Tuning a small helical binder against dephospho-CoA kinase

The target is a bacterial dephospho-CoA kinase, with this sequence: MVRVGILGSVGSGKSYVANIFRELGFNIFSADNEVANIYKNNKIVNKKISKFFKLKLYKSKIDKEELRASLKKNPNKFRFLNKILHPTVRKKLALFLTKFKKNKLVVLDVPLLVENKMFNFVDIFILVKTGSSSFLSRIKKRKNLDKQFLNMLKKQQTSEKIKESYADFIIYNSSKNKVKLQVKKIIDKILLN

The starting design is a 63-residue minibinder: MSEDEEKEEVRSELSQIIFELRQKPKPNETLIRIYKSLLLALVSGKMTPAQAREIMAKLAKFR

Folding the sequences together gives this model.
């Protein structure tokens, strides 16, 4: 069974590519869906989140809007949220891989694969990129290039370089028809004799 | 050991080798591509675990 990991920045079209794999009949592990399920149903994990972020629980559930507001005030706490969530998400990933072990290919949509050294679960990495014009368009919209903005650009460029170093394939998200064709070509290369 | 268990064991070894090669200050991209091709042949069923181990043994001197 080939384990395909999808990499991409927010707004790259990673979810669109994942949906194309789903439409083609492949099983997908979504870390975001597992995290949403934790917030709704995992009393033990939610108690840890509540204690660390000083959030009130309603019926042992996390209020996503309160958590989001807390993270906006203290963005550095996002790393600790991820550390609390990771053991449960990793366990669910292991169960998914066991459940679908007879499939030819499965897709892993886990935004933290590189950061958390979970790449041992992934055989093939696909990086989803927007067209270069989309990135340049975001830069051109900023009229004030202050020191904080330049530092954010440097961090984003470093993060993209890391993703590129892991990528076995790159999908350029510039057209629906071209994206699906790129996905099909990659699947053929992975599964061909 | 079943063939499925041996396949998972070899897969894990290949993944670890590729990880270690990428952590070097100047990664050998050619050797990484060779190991990735071997990993893909194994997980797609084009190569047996025994065949993969034989090739891994021959490649060990280049690590």

The site combines the target's N-terminal residues M1, V2 and R3 with the stretch from F119 to F125, a patch around Y166 and D168, and the C-terminal end of the chain. It offers acidic side chains (D123 and D168), exposed backbone and some greasy surface, and the binder lays its first two helices across it. All structures and binding outcomes here come from computational prediction, and none has been measured.

The first design makes the mutation V43Q on the binder's second helix. The valine rests against target V2 and D123, and its backbone hydrogen bonds to that of target M1. If the starting design acquires this mutation, which way does binding move? Upward, the prediction says. Glutamine keeps those contacts and adds hydrogen bonds to D123 and the M1 backbone, so a polar tip probably suits this spot better than plain hydrocarbon. Elsewhere, binder D4 gains a salt bridge to target K101, and binder F19 meets target Y166. This design becomes the incumbent, the best so far and the base for further mutations.

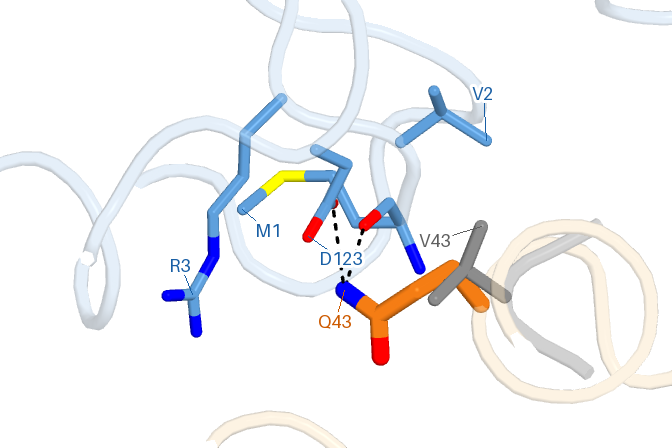
V43Q beside target M1, V2, R3 and D123, with the old side chain gray, the new one orange and target residues blue. Dashes in these pictures mark polar contacts in a single prediction; the text counts only contacts that most of the models share.

On the same helix, binder K36 forms a salt bridge with target D168, hydrogen bonds to the backbone of D123 and lies against I124. K36V: keep or toss? Toss, as predicted binding is far worse. Valine only grazes I124 and D168. Short and uncharged, it cannot replace the lysine's polar contacts, which this design appears to depend on.

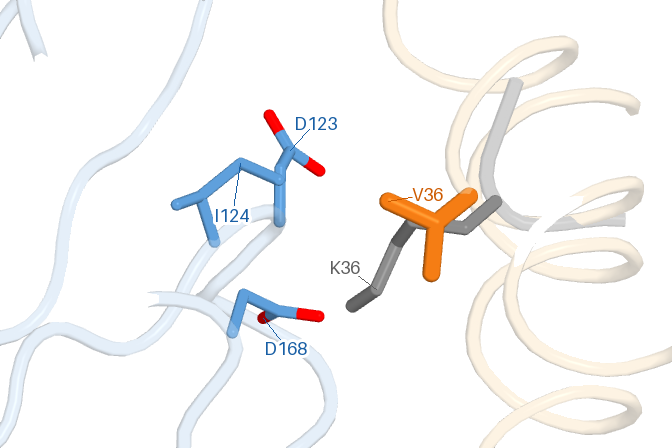
K36V with target D123, I124 and D168.

Next come D4N and R22Q, both on the first helix. Binder D4 pairs with target K101, while binder R22 pairs with target D168, leans on Y166 and hydrogen bonds to its backbone. Is the combination expected to enhance or reduce affinity? It is expected to reduce it sharply. The binder has no reliable placement, so there are no new contacts to read. Each mutation removes a charge from a salt bridge, a plausible cause, but their effects cannot be separated.

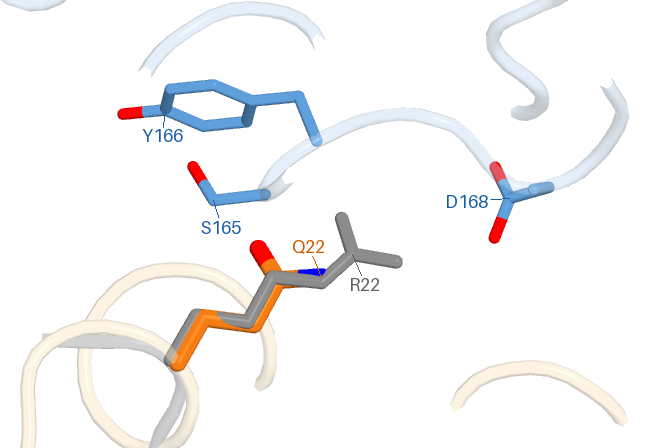
R22Q laid onto the earlier design's pose, near target S165, Y166 and D168.

S15V and I18K alter the middle of the first helix, where S15 only brushes target N120 and V122, and I18 has no consistent partner. How does this design stack up against the incumbent? Ahead of it, in predicted binding. V15 settles against target N120, and K18 makes a salt bridge to target D168 and a hydrogen bond to the D123 backbone. Meanwhile binder K36 gives up its own bond to that backbone, binder D4 loses target K101, and binder R22 no longer leans on target Y166. A lysine well placed by the acidic patch is a likely reason for the gain, though the valine may contribute. Both mutations carry forward.

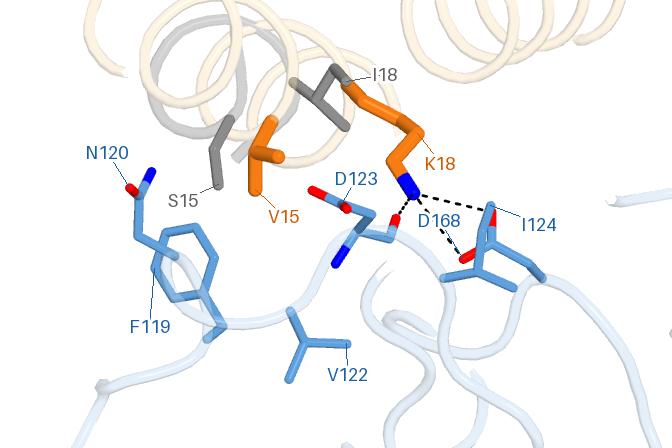
S15V and I18K among target F119, N120, V122, D123, I124 and D168.

The following design pairs F19L with K36V. Binder F19 sits against target Y166, and K36 now lies along target I124, D168 and F169. Suppose the incumbent takes both: where does binding go? Most likely up, by the computation, and this becomes the new incumbent. L19 stays against Y166, while V36 again hardly reaches I124 and D168. Binder K18 adds packing against target D168, and binder R22 against target S165.

Why is a mutation that was so costly before acceptable now? Probably because K18 has taken over the polar work that K36 used to do. The improvement itself cannot be assigned to either mutation alone.

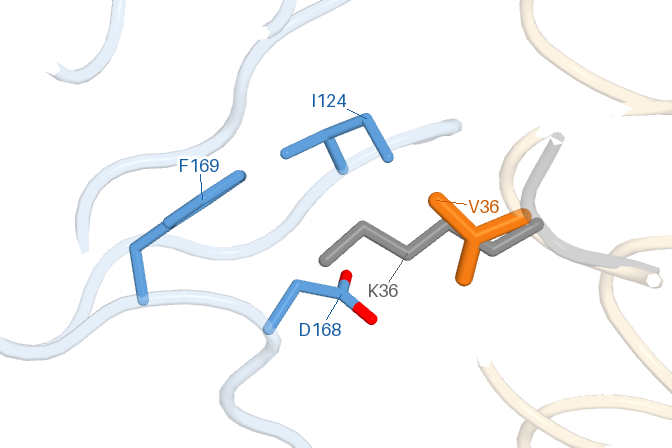
K36V with target I124, D168 and F169.

Binder S44, on the second helix, makes only glancing contact with target M1. Is S44I one to keep or toss? Toss it, because modelled binding drops steeply. The isoleucine does reach target L191, but on the other helix binder R11 loses its packing against target F121. The added bulk may nudge the binder out of its best fit, although the contacts do not clearly explain so large a loss.

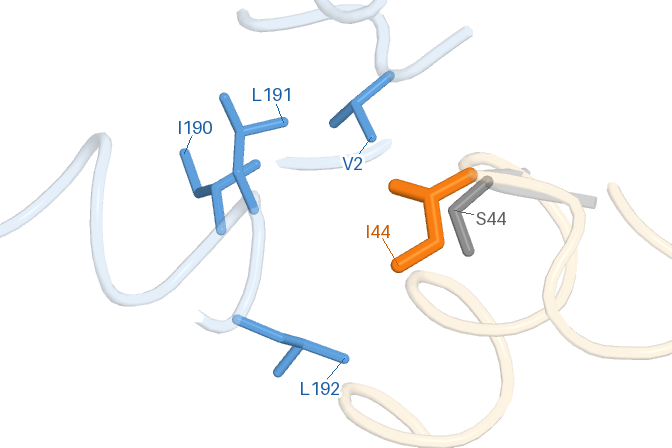
S44I near target V2, I190, L191 and L192.

R11Q changes a busy residue on the first helix. Binder R11 forms a salt bridge with target D123, hydrogen bonds to the N120 backbone and presses against R3, F121 and D123, despite sharing a positive charge with R3. Should glutamine raise or lower affinity? It is predicted to lower it greatly. Q11 touches and hydrogen bonds to D123 but reaches nothing else. Arginine's length and charge seem to be worth much more than any relief from repulsion.

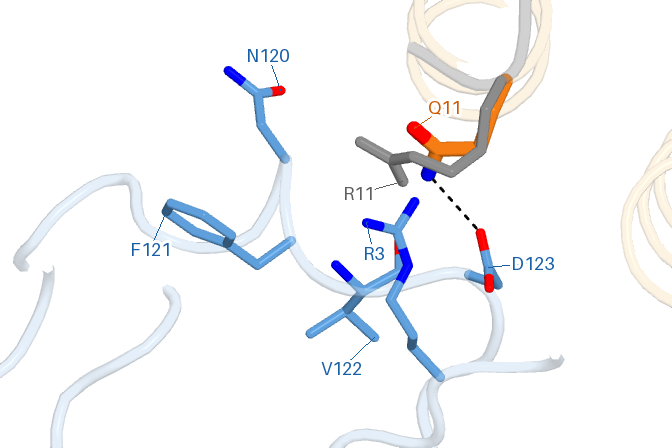
R11Q with target R3, N120, F121, V122 and D123.

S2T and L19H arrive together. Binder S2 sits in the N-terminal loop without a regular target contact, and binder L19 rests on target Y166. How does the pair compare with the incumbent? Roughly level in computed binding, so neither is adopted. T2 remains unengaged, while H19 contacts target F119 and Y166 and hydrogen bonds to the latter. Binder V15 regains contact with target N120, but binder R11 loses target F121, and binder R22 loses a hydrogen bond to the backbone of target A167. The gains and losses may simply cancel.

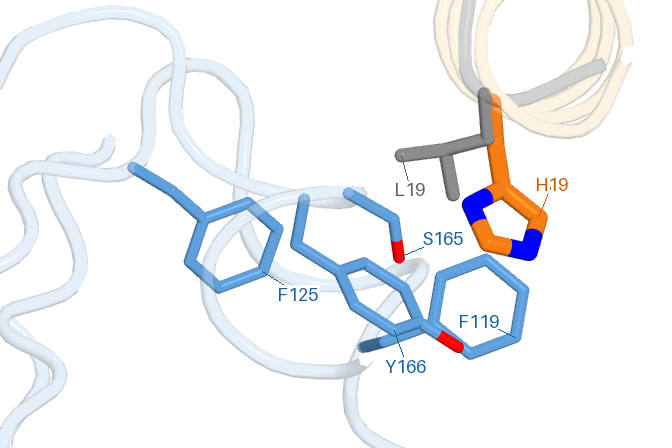
L19H beside target F119, F125, S165 and Y166.

V15I and V36M enlarge a side chain on each helix. In the incumbent, V15 just skims target F119, V122 and D123, and V36 skims target I124 and D168. With both mutations in place, which way would binding head? Far downward, according to the prediction. The binder adopts a different pose, with I15 against target D168 and F169, and M36 loosely near target F119, V122 and F125. The original arrangement may lack room for one or both larger residues.

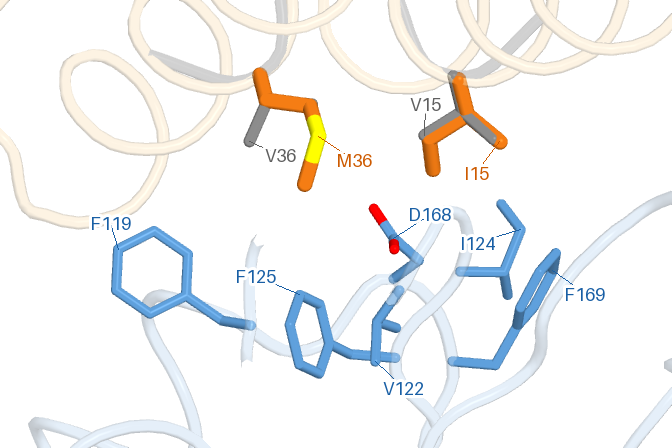
V15I and V36M, with the old binder laid onto the new pose, among target F119, V122, I124, F125, D168 and F169.

Another design combines V15S with Q43I. Binder V15 has only those light contacts, whereas binder Q43 lies against target V2 and D123 and hydrogen bonds to M1 and D123. Keep or toss? Toss, since binding is expected to be much weaker. S15 scarcely meets the target. I43 fits against M1, V2 and D123 but without the hydrogen bonds. Binder R11 also shifts, trading the backbone of target N120 for that of M1 and losing its packing on F121 and D123. This fits the earlier preference for glutamine over valine at position 43, though V15S may share the blame.

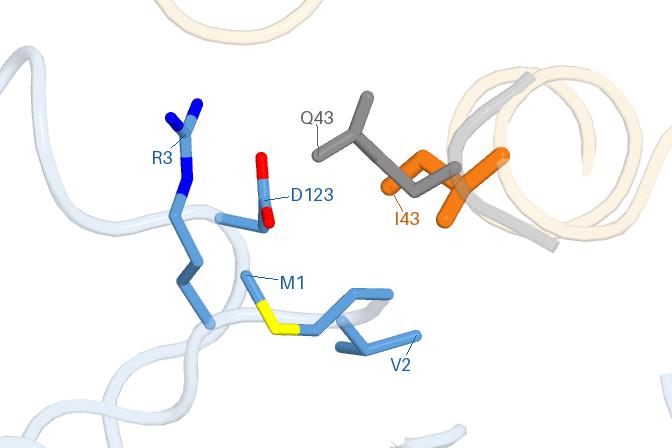
Q43I with target M1, V2, R3 and D123.

V15S then appears alongside K18I, restoring the starting residues at both positions. These replace the lightly engaged valine and the lysine that holds target D168 and the D123 backbone. Is that likely to strengthen or weaken affinity? The prediction is a severe weakening, with no trustworthy pose. The same residues were tolerated when the binder still had K36. With valine there now, neither lysine is left to serve the acidic patch, which probably explains the difference.

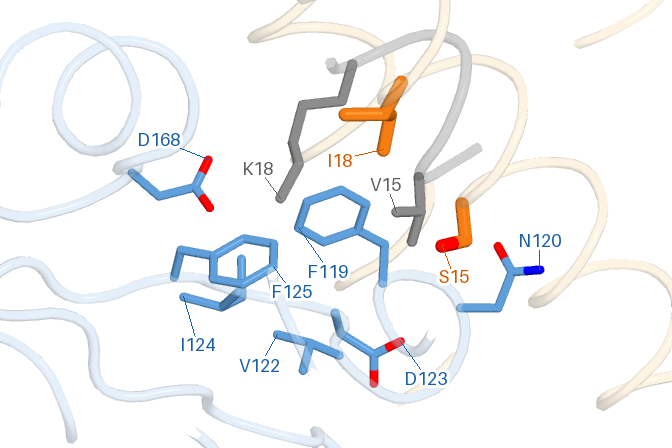
K18I and V15S among target F119, N120, V122, D123, I124, F125 and D168.

R11Y and L39I both change neighbours of target D123. Binder R11 forms a salt bridge with it while also contacting target R3, N120 and F121, and binder L39 leans on it from the second helix. Where does this design stand against the incumbent? Far behind in predicted binding, and the computation cannot settle on a placement. Losing the arginine's charge and reach is a reasonable suspect given R11Q, but the effect of L39I alone is unknown.

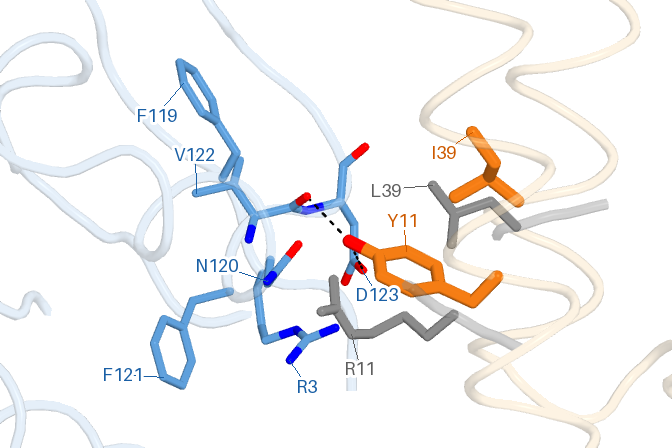
R11Y and L39I with target R3, F119, N120, F121, V122 and D123.

Binder K7, early in the first helix, only just reaches target M1. If the incumbent picks up K7L, where does binding move? Probably nowhere, as the prediction stays flat. L7 has no lasting target contact, and binder Q43 gains some packing against M1. Position 7 seems too peripheral for this swap to matter, and the incumbent stays.

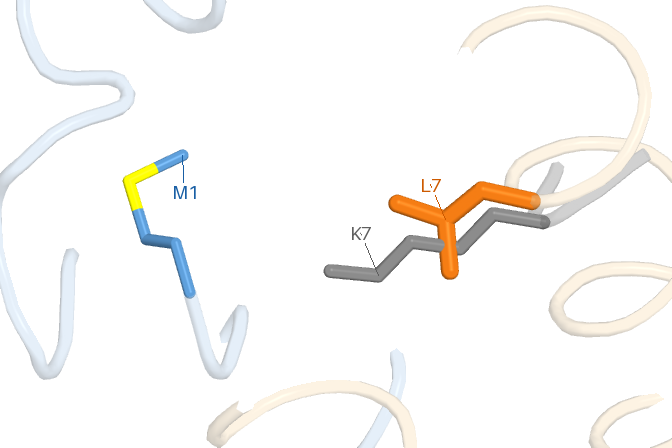
K7L near target M1.

E8Q and R22L change charged residues toward opposite ends of the first helix. Binder E8 pairs with target R3. Binder R22 pairs with target D168, touches S165 and hydrogen bonds to the A167 backbone. Are these mutations to keep or toss? Toss, for computed binding falls a long way and no dependable pose emerges. Removing the salt bridges may unmoor the helix. The design containing R22Q fared similarly, although neither tests R22 by itself.

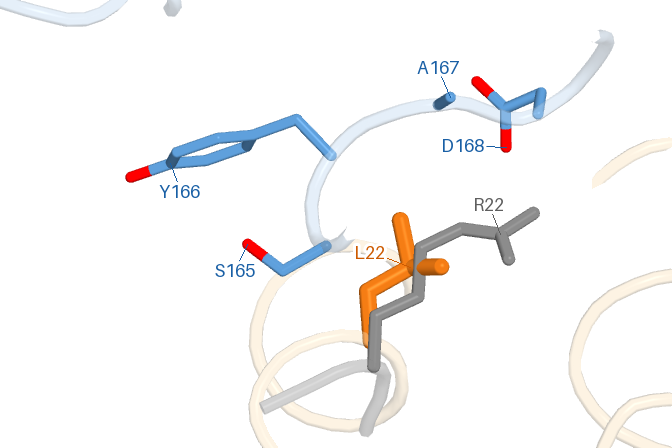
R22L with target S165, Y166, A167 and D168.

Binder R33, on the second helix, makes no persistent contact with the target. Is R33K expected to enhance or reduce affinity? It is expected to do neither. K33 is likewise unengaged, and the contact that binder R22 gains with target Y166 brings no evident benefit. Exchanging one positive residue for another outside the interface presumably changes little, and the mutation is not kept.

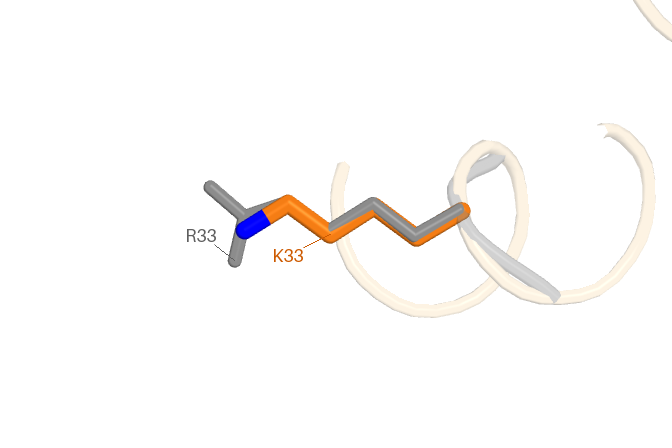
R33K, with no target residue close enough to be drawn.

The best design overall carries S15V, I18K, F19L, K36V and V43Q. It is predicted to bind far better than the start, with a confidently modelled interface. Its sequence is: MSEDEEKEEVRSELVQIKLELRQKPKPNETLIRIYVSLLLALQSGKMTPAQAREIMAKLAKFR

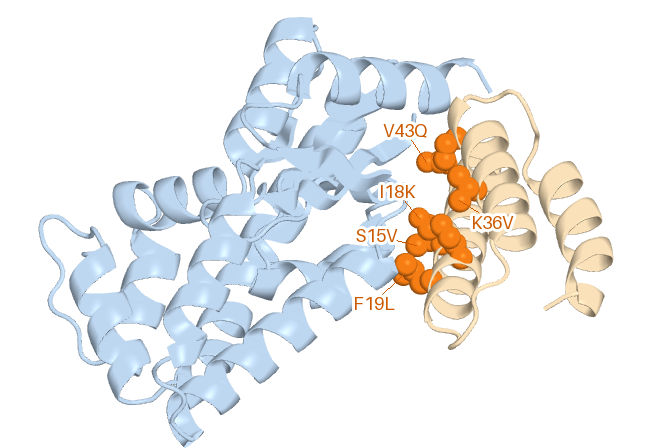
The whole final complex, with the target pale blue, the binder pale orange and side chains that differ from the start as orange spheres.

What does this target want from a binder? The predictions favor long, positive side chains that reach its acidic residues and the backbone beside them. Binder R11 serves target D123, while K18 and R22 serve target D168, and an acidic E8 complements target R3. The evidence is direct for R11, whereas the others were only changed in pairs. At binder position 43, the predictions favor glutamine, which can hydrogen bond to target M1 and D123, over a branched hydrophobic residue.

Around these polar anchors, binder leucines supply packing: L19 on target Y166, L39 on target D123, and L40 on target V2, I124, I190 and N193. Binder K46 also holds on to N193. The predictions argue against neutralizing the salt bridges, against removing the lysine at position 36 without one at 18, and against adding bulk at 44 or at 15 and 36 together. The swaps tried at peripheral binder positions 2, 7 and 33 offer little either way.